Substitutions in a minibinder against a MaoC-like domain

The binder covered a largely loop-built surface of a MaoC-like domain-containing protein from Chloroflexota, where hydrophobic side chains lay among exposed backbone groups and charged residues. Structures and outcomes alike came from computational prediction, and none was confirmed by experiment.

Target sequence: MEYLEDQEEKRIQALEPGDKFTTRWGTMSEGMIDSFVRLLGLDHPLFLSDEYAKKLGFKSRVSTGILTFGYMMGLLYKAGLLRDGIYMGTDKCTHRLPVFPGDMIRGEIELLDKRVTSKGDRIVVHYHWQVRNQNDEIVSDGINTCMFPATW

Starting binder, 91 residues: KKKRYKPWNDLFFGGGDEAALKAFAKAYKIFQKIKNKVSDPDELARLLAEASDELVAEFAEEFDEESTAEYREDLDEFAEMYKAQLEEAQR

Predicted starting complex, target first:
Amino acid sequence: MEYLEDQEEKRIQALEPGDKFTTRWGTMSEGMIDSFVRLLGLDHPLFLSDEYAKKLGFKSRVSTGILTFGYMMGLLYKAGLLRDGIYMGTDKCTHRLPVFPGDMIRGEIELLDKRVTSKGDRIVVHYHWQVRNQNDEIVSDGINTCMFPATW
Amino acid sequence: KKKRYKPWNDLFFGGGDEAALKAFAKAYKIFQKIKNKVSDPDELARLLAEASDELVAEFAEEFDEESTAEYREDLDEFAEMYKAQLEEAQR
Repeated sequence: MEYLEDQEEKRIQALEPGDKFTTRWGTMSEGMIDSFVRLLGLDHPLFLSDEYAKKLGFKSRVSTGILTFGYMMGLLYKAGLLRDGIYMGTDKCTHRLPVFPGDMIRGEIELLDKRVTSKGDRIVVHYHWQVRNQNDEIVSDGINTCMFPATW
Repeated sequence: KKKRYKPWNDLFFGGGDEAALKAFAKAYKIFQKIKNKVSDPDELARLLAEASDELVAEFAEEFDEESTAEYREDLDEFAEMYKAQLEEAQR
């Protein structure tokens, strides 16, 4: 698995239903978890303390599922996929496996549908997304709705 | 009255208790050990189902019937995920 592959920039408007897209890898670092947890006040010791997490049976503290989702959205954005878009919402967001500090993650999406709004100036897309770790395990998944300009 | 369990997805905002977290961590560790030793999807499914039966039986000693049913559903979903990922990897 090549962690440093180049990423071609791609706009979601250029995709058709059934098309897939995969981001570059990102690292879930210790500092990222600390900053996110402190910013949002999600300071349960599971997210901050290796000692606490190990007593529960985990190998280390665990990142929050919200951070995993947010980081995946950032990877999609860096690829150009979400450029000029409005995020409308997520359905069926499920966090399946723990993400530990130092894990590598990437987003994989499949465009489910694309339709033009009644005014004709925007498109609405639905896409299924999956976050995979360095072991190719799905750690989270869901369905997003986003809106984009019809001319891009 | 026995304890009440909430599924893992409800825990990601710190809403769960230590008993629920321990139950998930135990299942995760056991499933990881089995997954790492098995390369046949049907055998993996069989072994995870067997482990799930043992986990549920132990869980039921401390948690009510509704919680035990929810825990079983979480384990079933967890086992199905591992089987599906193994099948995908072998295509």

Each round altered the working design, the best binder up to that point, and was judged against it. All substitutions were in the binder.

(1) Following G14N in helix 1, the complex showed improved predicted binding, and the substitution was kept. Like glycine, asparagine only grazed target H44 and F47, suggesting an indirect effect. Binder F12 gained contact with target F58 and V62 and a backbone hydrogen bond to T64, while binder N9 lost its hold on target T94 and H95.

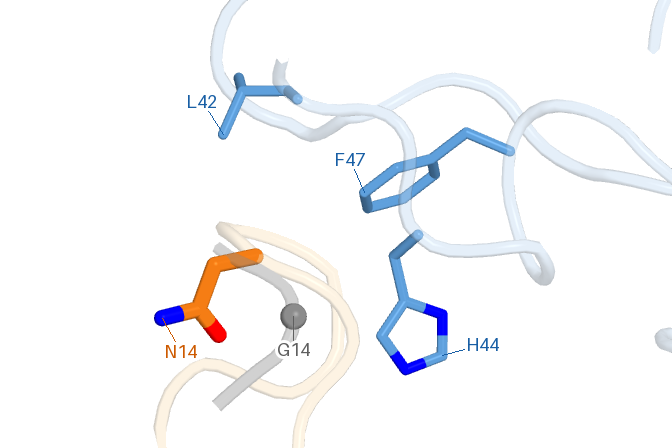
G14N near target L42, H44 and F47, with the old residue gray, the new one orange and the target's residues blue. These views use one predicted model apiece and draw its polar contacts as dashes; the text counts only contacts that most of the models share.

(2) E18R+L21M in helix 2 was predicted to reduce affinity and was discarded. Arginine lacked the glutamate's hydrogen bond to target Y52, while methionine added contacts with target H44 and Y52. Binder F12 also left target F58 and V62. Either substitution could have been responsible.

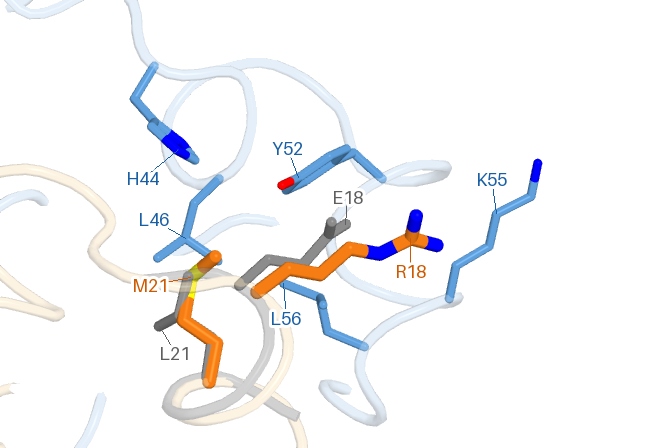
E18R+L21M with target H44, L46, Y52 and L56.

(3) With F12I introduced, predicted affinity fell, and phenylalanine stayed. Isoleucine preserved the backbone hydrogen bond to target G65 and contact with H95 and L97, but lost F58, V62, T64 and P98. A side chain branching so close to the backbone may have fitted this hollow poorly.

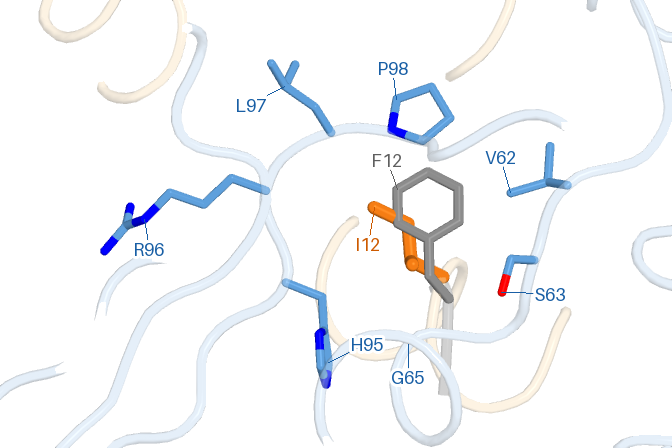
F12I with target V62, G65, H95, L97 and P98.

(4) Introducing L21F+Y82H decreased predicted affinity, so neither was retained. Phenylalanine added target H44 to the leucine's partners, L46 and L56. In helix 4, the smaller histidine scarcely reached target L97, which tyrosine had covered. Binder F12 and F13 also lost their backbone hydrogen bonds to target T64.

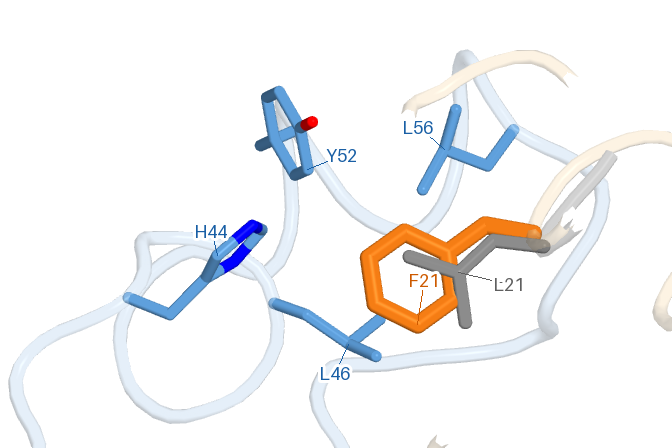
L21F with target H44, L46, Y52 and L56.

(5) For the binder carrying N9S+F12L+F13A, association was computed to be favored, and this became the working design. Serine restored contact with target T94 and a hydrogen bond to the H95 backbone. Leucine lay against target H95 through P98, giving up F58, V62 and T64. Alanine kept both the backbone bond to target T64 and contact with I66, so neither required a ring. The individual contributions were not separated.

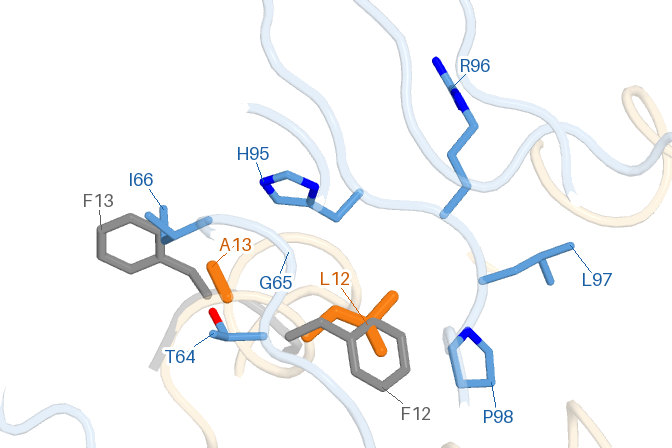
F12L+F13A with target T64, G65, I66 and H95 through P98.

(6) Following L12Y+L21F+K22F, predicted binding was severely impaired, and the variant was dropped. The replaced residues had touched target H95 through P98, L46 and L56. The aromatic rings may have crowded these sites, but no reliable binding arrangement emerged to show it.

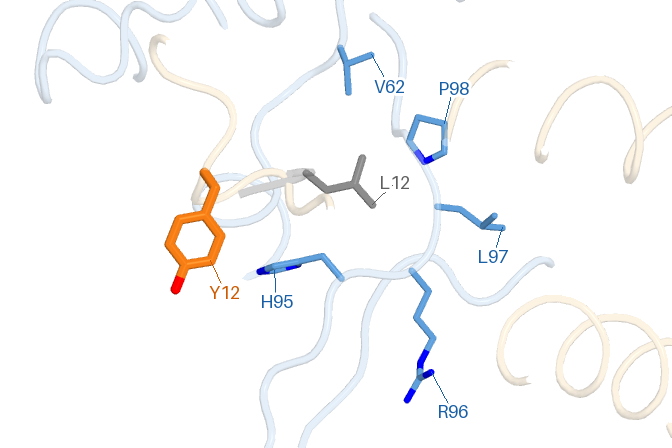
L12Y, with the variant laid onto the earlier design's pose, beside target V62, H95, L97 and P98.

(7) L11F+L12Y was predicted to reduce affinity sharply and was rejected. Residue 11 lost its marginal contact with target L46 and F47. Tyrosine retained only target H95, losing the backbone bond to G65, and binder S9 came away from target T94 and H95. Because phenylalanine had been accommodated at position 12, tyrosine's hydroxyl was a plausible, unisolated cause.

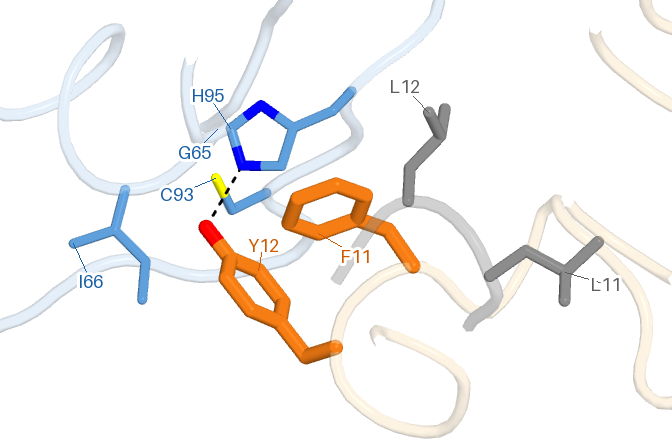
L11F+L12Y, with the old binder laid onto the new pose, near target G65, I66, C93 and H95.

(8) With L11N+L12M introduced, modelled affinity fell, and both leucines stayed. Residue 11 remained peripheral. Methionine kept the bond to target G65 and contact with H95 and P98 but missed R96 and L97, perhaps following this stretch less closely than leucine.

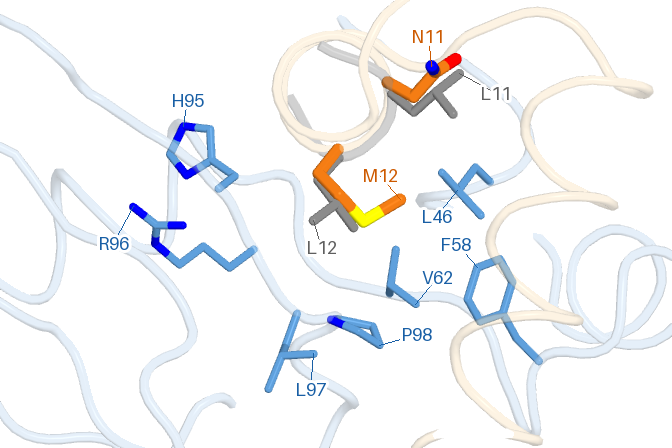
L11N+L12M with target L46 and H95 through P98.

(9) Introducing Y28S+K35I into helix 2 greatly decreased predicted affinity, and the pair was discarded. Tyrosine had spanned target L97, P98 and F100, whereas serine only brushed L97. Isoleucine could not replace the lysine's salt bridge to target E137. Hydrophobic burial and charge pairing were thus lost together.

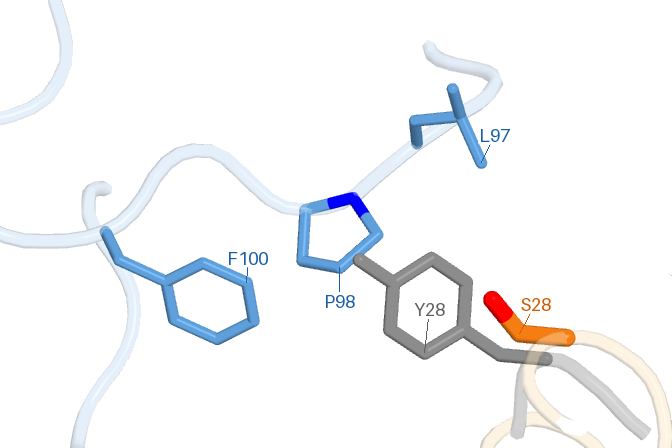
Y28S with target L97, P98 and F100.

(10) For the binder carrying A20E+M81L, association was predicted to be favored, and both were carried forward. Residue 20 made no persistent target contact in either form. Leucine in helix 4 kept target R96 and L97 and added I138, while binder F24 regained target P98. Fuller hydrophobic packing was a possible explanation, although M81L was not tried alone.

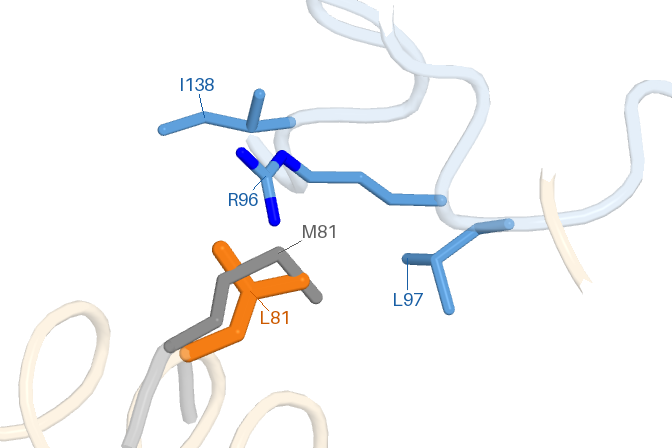
M81L with target R96, L97 and I138.

(11) Following A13Q, predicted binding was essentially unchanged, and alanine was retained. Glutamine kept target T64 and I66 and added a hydrogen bond to H95. The cost of desolvating and ordering a flexible polar side chain may have offset that bond.

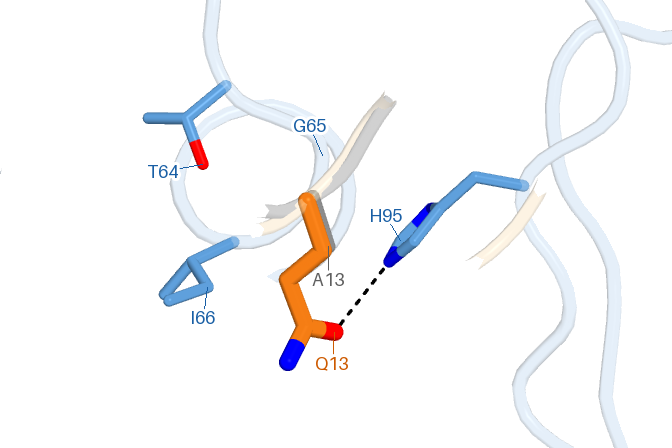
A13Q with target T64, I66 and H95.

(12) G16F+L21F+K35R was predicted to be strongly affinity-reducing and was set aside. The loop glycine had made a backbone hydrogen bond to target H44, the leucine had touched L46 and L56, and the lysine had paired with E137. Bulk in the loop may have been disruptive, but the variant could not be placed dependably on the target.

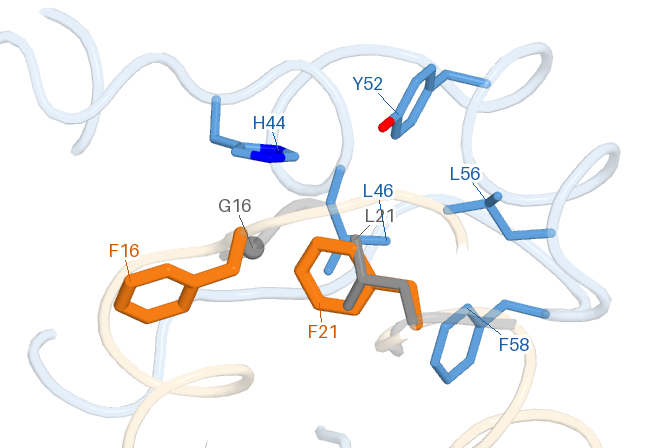
G16F+L21F with target H44, L46, Y52 and L56.

(13) With S9N+Q85E introduced, computed affinity fell, and neither was kept. Asparagine still bonded to the target H95 backbone but lost serine's close packing against that residue. Glutamate gained a hydrogen bond to the target I138 backbone, yet brought negative charge near target D136 and E137, a possible source of repulsion.

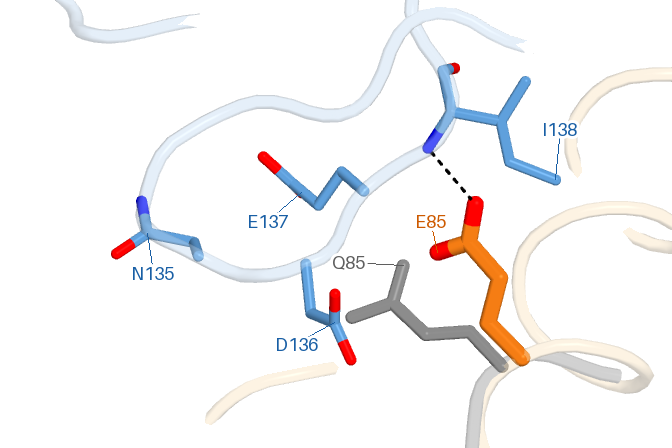
Q85E with target D136, E137 and I138.

(14) Introducing Q85L left predicted affinity about the same, so glutamine stayed. Leucine kept target E137 and added I138, while binder Y82 lost a hydrogen bond to target E137. These effects may have balanced.

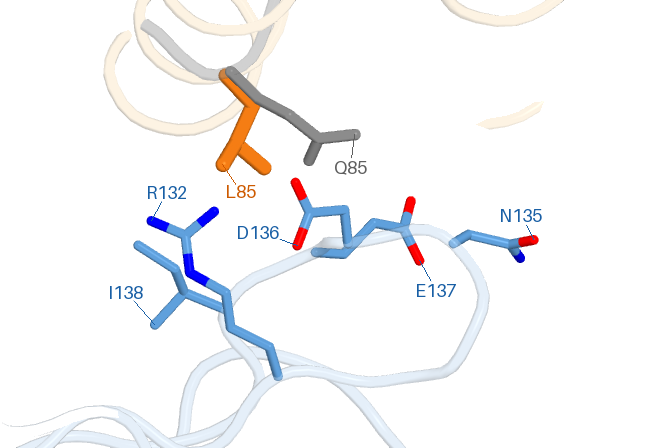
Q85L with target R132, E137 and I138.

(15) For the binder carrying F24W+Q32H, association was predicted to be disfavored, and the working design stood. Tryptophan met the same target residues as phenylalanine, F58 and P98, so its bulk brought no new partner. Histidine lost the glutamine's hydrogen bond to target E137, and binder L21 left target L46.

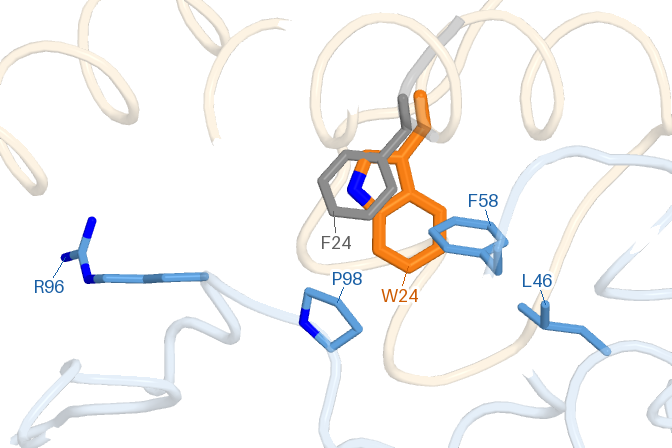
F24W with target L46, F58, R96 and P98.

(16) Following W8F+K29N, the complex showed improved predicted binding, and both were adopted. Residue 8 stayed at the fringe of target H95. Asparagine hydrogen-bonded to the backbone of target G57, which lysine had only skimmed, suggesting that a short amide suited this exposed loop. Binder Q85 also gained a bond to the target I138 backbone. Neither substitution was tested alone.

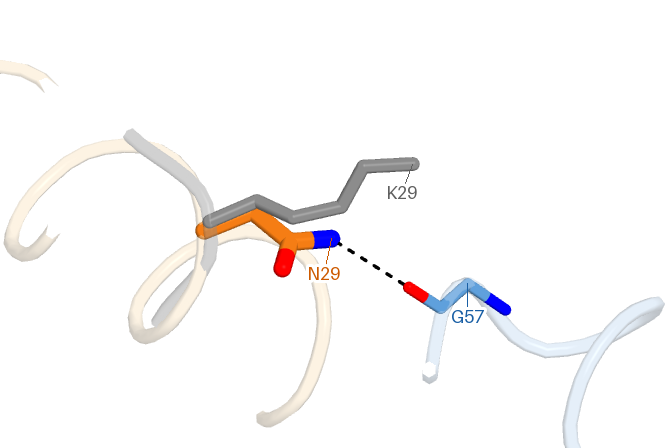
K29N with target G57.

The best design overall came from round 16 and carried W8F+N9S+F12L+F13A+G14N+A20E+K29N+M81L. Its interface was modelled confidently, and its predicted binding was far better than that of the starting binder.

Final binder: KKKRYKPFSDLLANGGDEAELKAFAKAYNIFQKIKNKVSDPDELARLLAEASDELVAEFAEEFDEESTAEYREDLDEFAELYKAQLEEAQR

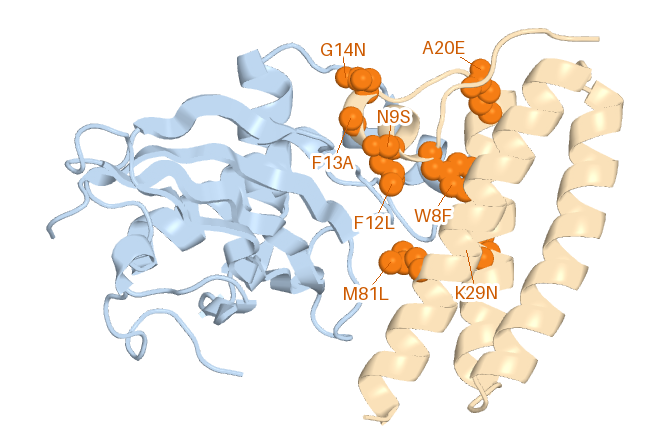
The final complex, with the target pale blue, the binder pale orange and side chains differing from the start as orange spheres.

The predictions favored hydrophobic cover for target L97 and P98, supplied by leucine at binder positions 12 and 81 and aromatic rings at 24, 28, 78 and 82, with binder L21 against target L56. Around this center they favored compact residues hydrogen-bonding to the target: S9 to H95, A13 to T64, G16 to H44 and N29 to G57. On the charged edge, binder Q32 and K35 engaged target E137, binder E88 paired with target R132, and position 85 accepted neutral glutamine or leucine.

The predictions disfavored isoleucine at binder position 12. They also disfavored variants with tyrosine or methionine at 12, phenylalanine at 16, larger side chains at 21 or 24, smaller ones at 28 or 82, glutamate at 85, or lost bonds from 32 or 35 to target E137. Those latter substitutions all came in combinations, so their individual costs remained uncertain.